# A nanobody interface on the mRNA interferase PemK

The binder, a nanobody, covers a surface of bacterial PemK where strands and loops form a hydrophobic patch bordered by lysines. All structures and effects on binding described here are model predictions, untested by experiment.

Target sequence: MKHEAGRVVLIPFPFSDPKSQKKRPVLMLTAPDGFGDFIALAITSKGYHANAVTLVQDDMEEGVLPKPSWIRTDKVFTLSHDFIVSMVGRVSGKVVEQAVMGLCNKVSA

Starting nanobody: QVQLVQSGGGLVQAGGSLRLSCAASVRDFRSYIVGWYRQAPGKQRELVADILSGGYTNYADSGKGRFTISRDNAKNTVYLQMNRLKPEDTAVYYCHAMDWSDDIDDAWGQGTQVTVSS

Structure prediction before any mutation:
């Protein structure tokens, strides 16, 4: 099973509680490292124009997006691949680039 | 909130089959990840399978190859077909719906007993 940048996966939420039965979507920005950790951004359906990259079905190269969503470029996490509970799909490389640029703009201000 | 009404279940001999159904009372069923969990006596509730609106499925290892999850978005219903049942499958099965939105709580069905006799 390969998880990689551009994958959309479900993780137990809150992210600090891997035993939670609640799940939230995240966009993987990196593949898991040697310890199984990856960097991810939260995905929401609430729309935050100032800090979010839009995500619609046409942006998905694999899988089905349940509804129009936004990638929060200001909600970054390091997460363990061991706690991925579901695969949702994969976004285009263009979307990954937009998300990375949004994150970089936020943290370099 | 979301109401989930389950049907199906019951007593079956090992090797037999059962089909579980779960109907959701929601306007936007397509925005939900729906599926099934089970809980055996003395054990934690565990995922059996879930399915997204586009048909992408995830299965727990314990039922993989024997269980098939499906959904009918027009009827707001999710199904679990369980074949080649084993005594170890004996549990209360719960329908579960998780909205993709981060401001809506998960919903659970009332549970249905599945008992597999040897």
């Amino acid at each position: 099973m390969k998880h990689e940048a551009g994958r959309v996966v479900l993780i137990p939420f809150p992210f600090s509680d891997p035993k939670s039965q609640k799940k939230r979507p995240v966009l993987m920005l990196t593949a898991p490292d040697g310890f199984g950790d990856f960097i991810a951004l939260a995905i929401t359906s609430k729309g935050y124009h100032a800090n979010a990259v839009t995500l619609v079905q046409d942006d998905m190269e694999e899988g089905v997006l349940p509804k129009p969503s936004w990638i929060r470029t200001d909600k970054v996490f390091t997460l363990s691949h061991d706690f991925i509970v579901s695969m949702v799909g994969r976004v285009s490389g263009k979307v990954v680039e937009q998300a990375v640029m949004g994150l970089c703009n936020k943290v370099s201000a | 909130q979301v109401q989930l009404v389950q049907s199906g279940g019951g007593l079956v001999q090992a090797g037999g089959s059962l089909r579980l159904s779960c109907a959701a009372s929601v306007r936007d069923f397509r925005s939900y990840i729906v599926g099934w969990y089970r809980q055996a006596p003395g054990k934690q509730r565990e995922l059996v399978a879930d399915i997204l609106s586009g048909g992408y499925t995830n299965y727990a290892d314990s039922g993989k190859g024997r269980f098939t999850i499906s959904r009918d978005n027009a009827k707001n219903t999710v199904y679990l077909q369980m074949n080649r049942l084993k005594p170890e499958d004996t549990a209360v099965y719960y329908c579960h719906a998780m909205d993709w939105s981060d401001d809506i709580d998960d919903a659970w069905g009332q549970g249905t007993q599945v008992t597999v006799s040897s």

Numbering is sequential along each chain and follows no antibody scheme. In every contact described, the binder residue comes first and its partners belong to PemK. Initially, Trp100 occupies the hydrophobic patch, while Asp50, Asp99 and Asp105 pair with Lys23, Lys67 and Lys22, respectively. Each design is made from the current lead, the best design up to that point.

## CDR3 and the neighbouring loops

The first design changes Met98 to Trp and Asp106 to Ser, both in CDR3. Met98 rests against Leu10 and Lys23, and Asp106 grazes Gln21 and Lys22. Against the starting nanobody, it loses on predicted affinity. Trp98 keeps only Lys23, Ser106 makes no lasting contact, and Asp105 gives up its salt bridge, which may contribute.

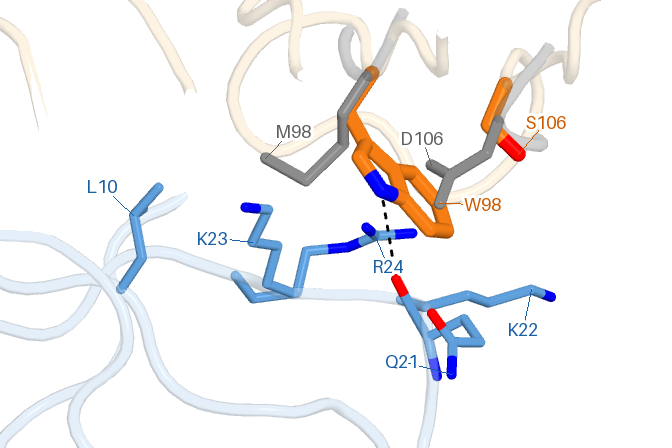
Met98 to Trp and Asp106 to Ser near Leu10, Lys22 and Lys23, with old side chains gray, new ones orange and target residues blue. Here and below, any dashes link polar atoms that lie close in one sampled model; some don't hold up in repeat predictions, and the text doesn't count them.

Ser31 to Tyr alters a CDR1 residue skirting Pro66 and Lys67, while Asp50 to Tyr replaces a CDR2 residue bonded to Lys23 and Ser86. The binder is predicted to hold PemK far less firmly. No reliable pose emerges; losing the salt bridge is one plausible cause.

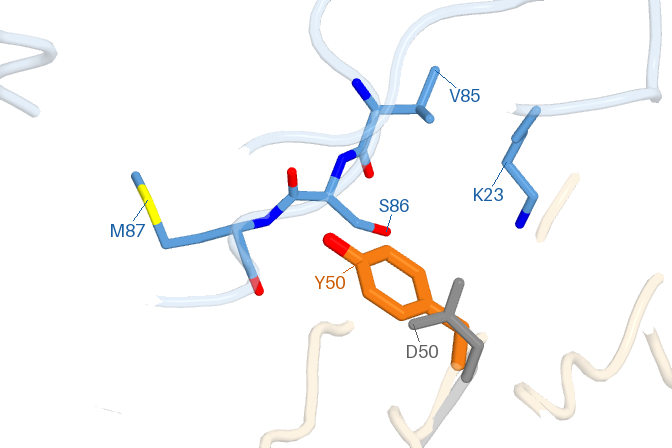
Asp50 to Tyr, overlaid on the earlier pose, near target Lys23 and Ser86.

Trp100 to Ser comes with Ser101 to Ala. Trp100 contacts Pro25, Leu65, Pro66, Lys67 and Val88 and hydrogen-bonds to Ser69; Ser101 only brushes Ser45 and Lys67. The expected grip is much looser than the current lead's. The complex cannot be placed confidently, probably because serine cannot replace the broad indole surface.

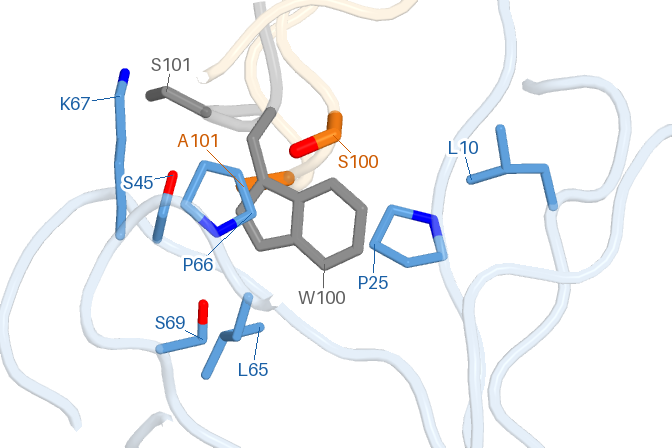
Trp100 to Ser and Ser101 to Ala near target Pro25, Pro66 and Lys67.

Ser53 to Gly and Asp106 to Gly remove side chains that graze Val64 and the Gln21–Lys22 loop, respectively. The modelled interaction is weakened. Neither glycine makes steady contact, Met98 leaves Leu10, and Asp102 loses its hydrogen bond to Thr44, perhaps through added loop flexibility.

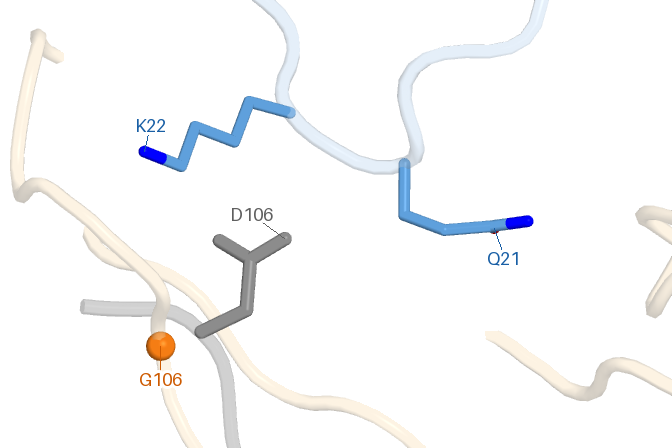
Asp106 to Gly near target Gln21 and Lys22.

Tyr56 to Ile changes a CDR2 residue lying against Met87, and Ser101 to Leu enlarges the scarcely engaged serine. This design wins on predicted affinity and becomes the current lead. The pose shifts: Ile56 meets Val88, and Leu101 nestles against Ile43, Thr44, Ser45, Lys67 and Ser69. The added packing plausibly outweighs hydrogen bonds lost by binder Tyr37 and Asp50.

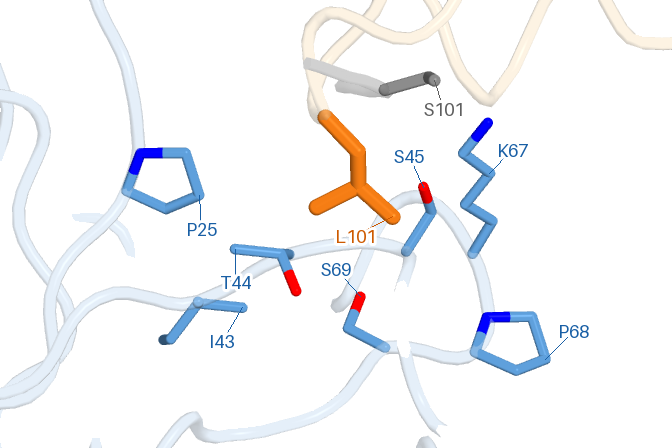
Ser101 to Leu among target Ile43, Thr44, Ser45, Lys67 and Ser69.

## Contacts around target Pro66 and Lys23

Arg30 to Phe is paired with Met98 to Tyr. Arg30, in CDR1, hardly reaches Pro66, and Met98 now lies along Lys22 and Lys23. The binder is predicted to hold PemK more firmly, and both substitutions are carried forward. Phe30 covers Val64 and Pro66, a nonpolar surface that suits its ring, while Tyr98 contacts Lys22 and hydrogen-bonds to the Lys23 backbone. Either could account for the gain.

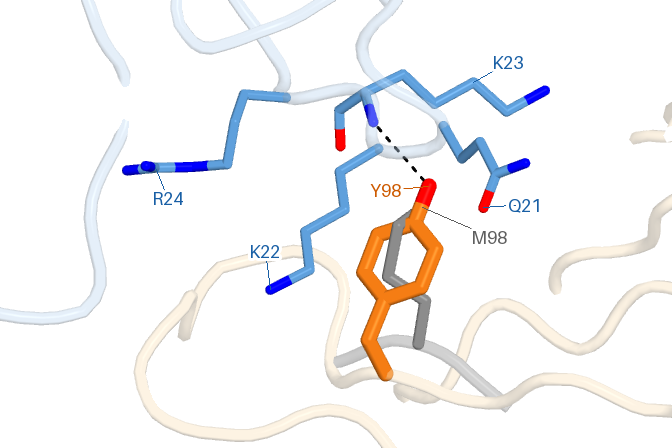
Met98 to Tyr beside target Lys22 and Lys23.

Phe30 to Tyr and Ser31 to Thr modify neighbours that both touch Pro66, with Phe30 also on Val64 and Ser31 on Lys67. The computed grip is far looser than the current lead's. Tyr30 merely grazes Pro66 and Thr31 keeps only Lys67, suggesting little room here for an extra hydroxyl or methyl.

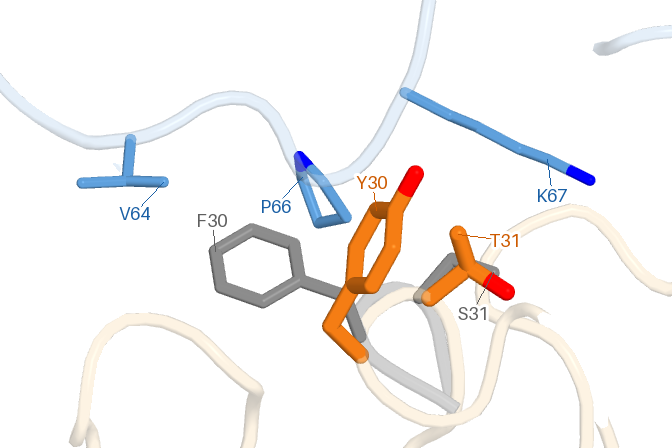
Phe30 to Tyr and Ser31 to Thr near target Val64, Pro66 and Lys67.

Gly54 to Phe adds a ring where CDR2 skims Val64, and Tyr98 to Gln removes the one against Lys22. The predicted interaction is weakened. Phe54 reaches Val64, and Gln98 touches Lys22 and Lys23 while retaining the backbone hydrogen bond, so the contacts do not explain the loss.

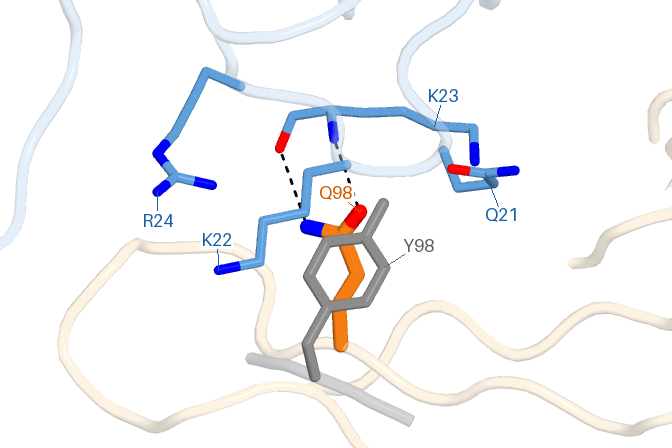
Tyr98 to Gln beside target Lys22 and Lys23.

Leu52 to Phe enlarges a CDR2 residue resting on Pro66, and Asp99 to Asn neutralizes the partner of target Lys67. The design loses heavily on predicted affinity. Its pose is uncertain, so crowding and the missing charge both remain possible causes.

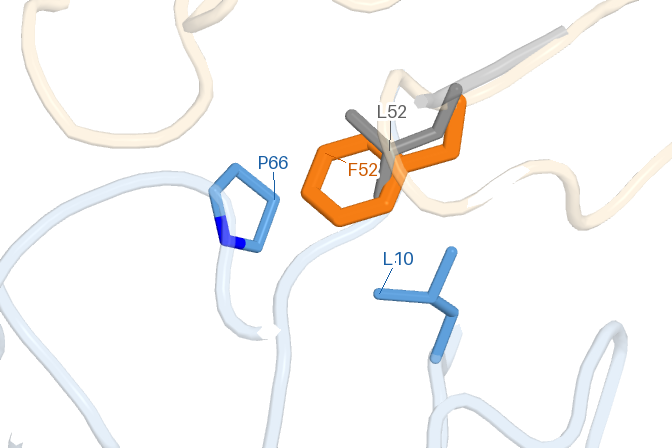
Leu52 to Phe, overlaid on the earlier pose, near target Leu10 and Pro66.

Asp99 to Asn recurs with Ile33 to Thr, at a CDR1 position lightly touching Leu10 and Lys23. The binder is predicted to hold PemK much less firmly, again without a dependable pose. The shared substitution points to the Lys67 salt bridge, although neither design isolates it.

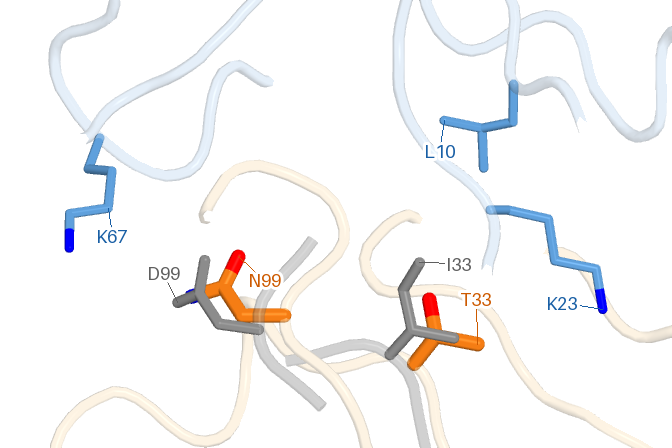
Asp99 to Asn and Ile33 to Thr near target Leu10, Lys23 and Lys67.

Ser31 to Tyr and Asp50 to Glu lengthen one residue against Pro66 and Lys67 and another paired with Lys23. The expected grip is far looser than the current lead's. Glu50 keeps the salt bridge and Tyr31 touches Pro66, but Phe30 loses Val64 and Pro66, as though displaced by its larger neighbour.

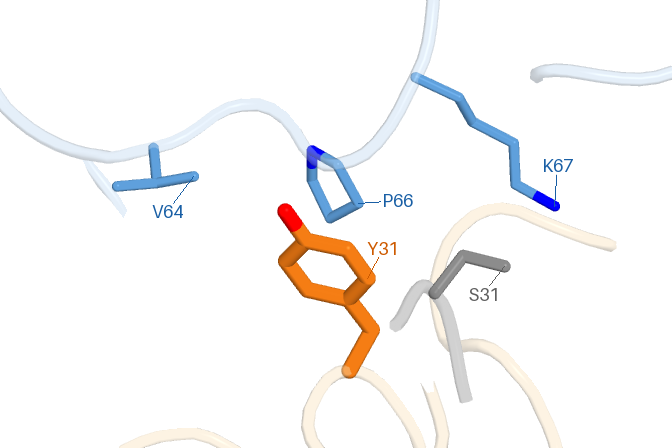
Ser31 to Tyr near target Val64, Pro66 and Lys67.

Ile33 to Trp and Tyr98 to Trp replace residues that, respectively, graze Lys23 and bond to its backbone. The modelled interaction is greatly weakened. Trp33 gains packing against Leu10 and Lys23, and Trp98 keeps Lys22, but binder positions 98 and 37 lose their hydrogen bonds to the target backbone. Two indoles may be too bulky here.

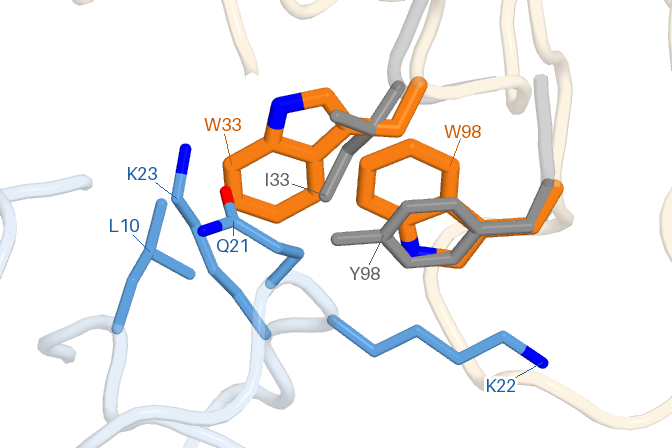
Ile33 to Trp and Tyr98 to Trp near target Leu10, Lys22 and Lys23.

Phe30 to Trp expands the ring on Val64 and Pro66, and Ile33 to Thr shrinks the residue near Leu10 and Lys23. This design loses by a wide margin on predicted affinity. Trp30 retains only Pro66, Thr33 has no stable partner, and Ser31 and Leu52 both leave Pro66, suggesting a poorer fit around that proline.

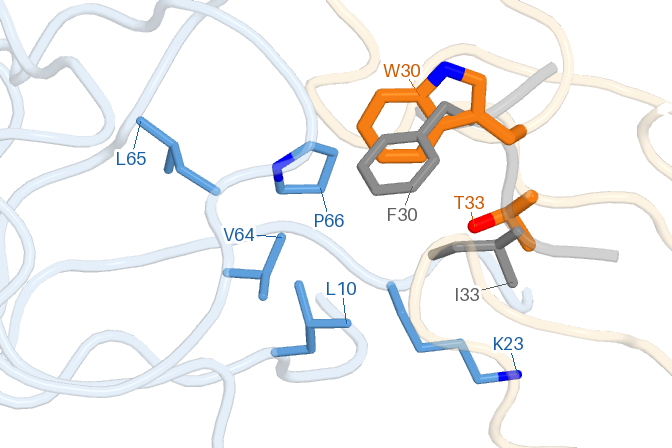
Phe30 to Trp and Ile33 to Thr near target Leu10, Lys23, Val64 and Pro66.

## CDR3 and the target's Ile43–Ser45 segment

His96 to Arg accompanies Leu101 to Phe. His96 brushes Gln21, while Leu101 contacts Pro25, Ile43, Thr44, Ser45, Lys67 and Ser69. The binder is predicted to hold PemK far less firmly. Phe101 keeps the same partners, but Arg96 brings positive charge close to Lys22, and Ser31 and Leu52 lose Pro66. Both repulsion and bulk may contribute.

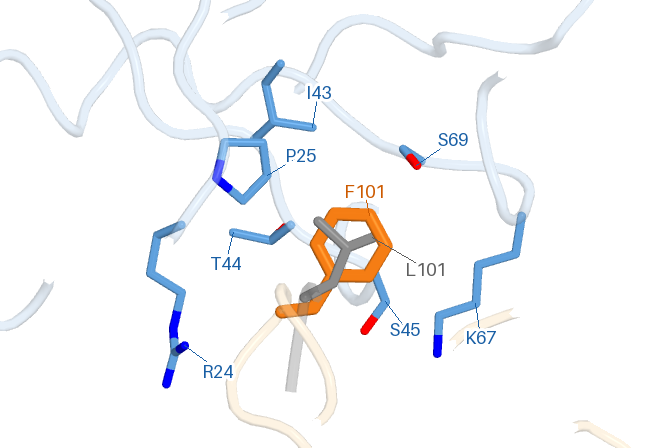
Leu101 to Phe among target Pro25, Ile43, Thr44 and Lys67.

Gly54 to Val, at the edge of target Val64, comes with Leu101 to Tyr in the same CDR3 site. The computed grip is much looser than the current lead's. Val54 meets Val64, and Tyr101 adds hydrogen bonds to Ser69 and the Lys67 backbone, yet Ser31 and Leu52 again lose Pro66. An aromatic ring at 101 may push the other loops out of place.

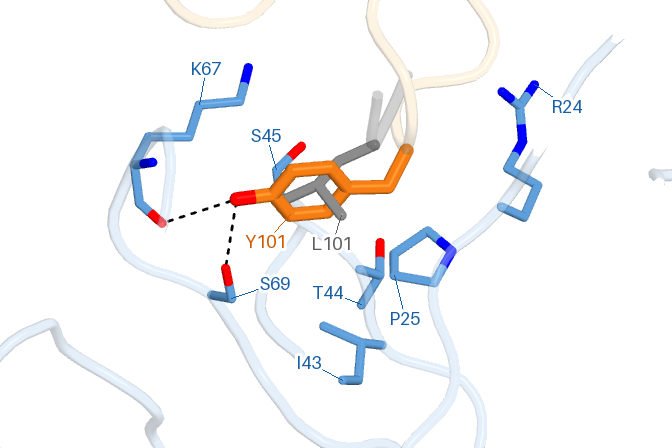
Leu101 to Tyr among target Pro25, Ile43, Lys67 and Ser69.

Asp102 to Gly and Ile104 to Thr change CDR3 residues with no persistent contact in the current lead. The predicted interaction is strengthened, and both are kept. Gly102 only grazes Arg24 and Thr104 stays free, but Asp103 trades its salt bridge with Arg24 for one with Lys67 and hydrogen-bonds to Ser45. The benefit may come indirectly, from a rearranged loop.

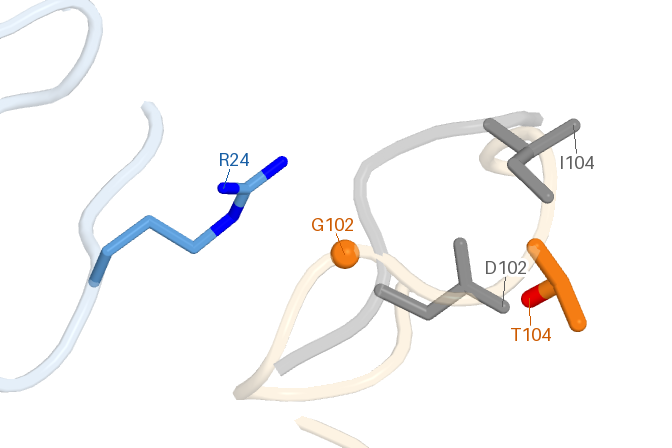
Asp102 to Gly and Ile104 to Thr, with target Arg24.

## The hydrophobic patch and its CDR1 rim

Ser31 to Glu is combined with Trp100 to Met. Ser31 touches Pro66 and Lys67, and Trp100 now spans Leu10, Pro25, Leu65, Pro66 and Val88. The design loses heavily on predicted affinity. Glu31 gains a salt bridge with Lys67, but Met100 reaches only Leu10 and Pro25, so the new charge pair apparently cannot offset the lost packing.

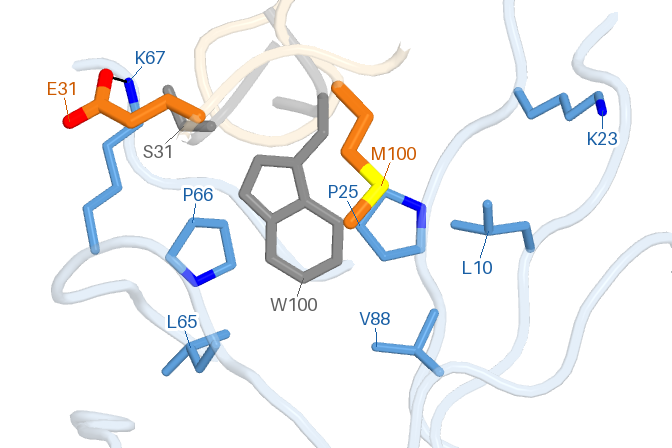
Trp100 to Met and Ser31 to Glu near target Leu10, Pro25, Pro66 and Lys67.

Ile33 to Asp alters a residue now resting on Lys23, and Ile56 to His one loosely adjoining Leu10 and the Ser86–Val88 strand. The binder is predicted to hold PemK far less firmly. No trustworthy pose results; placing polar groups beside the hydrophobic patch may carry a desolvation cost.

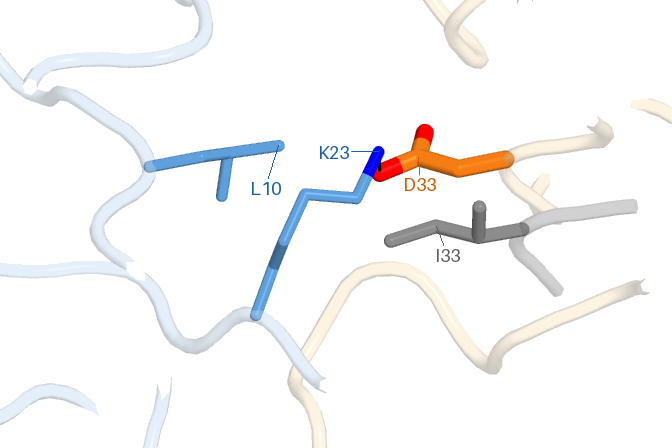
Ile33 to Asp near target Leu10 and Lys23.

Ser31 to Asn and Asp106 to Gln change one residue against Pro66 and Lys67 and another that just reaches Lys22. The expected grip is looser than the current lead's. Gln106 settles against Lys22, but Asn31 keeps only Lys67, again suggesting that contact with target Pro66 matters.

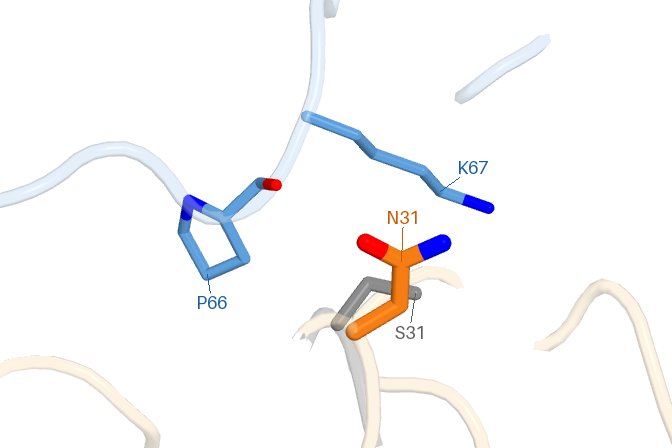
Ser31 to Asn near target Pro66 and Lys67.

## The assembled interface

The best design overall carries Phe30, Ile56, Tyr98, Leu101, Gly102 and Thr104. It is predicted to bind far better than the starting nanobody, with a confidently modelled interface.

Final sequence: QVQLVQSGGGLVQAGGSLRLSCAASVRDFFSYIVGWYRQAPGKQRELVADILSGGITNYADSGKGRFTISRDNAKNTVYLQMNRLKPEDTAVYYCHAYDWLGDTDDAWGQGTQVTVSS

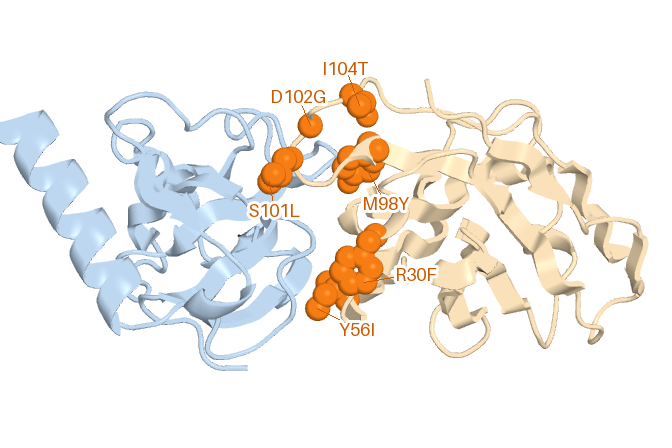
The final complex, with the target pale blue, the binder pale orange and side chains that differ from the start as orange spheres.

On this face of PemK, the predictions favor a binder with a nonpolar core: broad Trp100 across the hydrophobic patch, aliphatic Leu101 against Ile43–Ser45, and Phe30 over Val64 and Pro66, supported by small Ser31 and by Leu52. Around it, they favor acids facing the target's lysines, with Asp50 on Lys23 and both Asp99 and Asp103 on Lys67, while Tyr98 lies against Lys22 and bonds to the Lys23 backbone.

They disfavor shrinking Trp100, removing the charge at 50 or 99, enlarging residues 30, 31 or 54, and placing aromatics at 101, tryptophan at 98, polar or bulky groups at 33, or positive charge near target Lys22. Because every design changes two positions, each of these preferences is an inference from paired substitutions.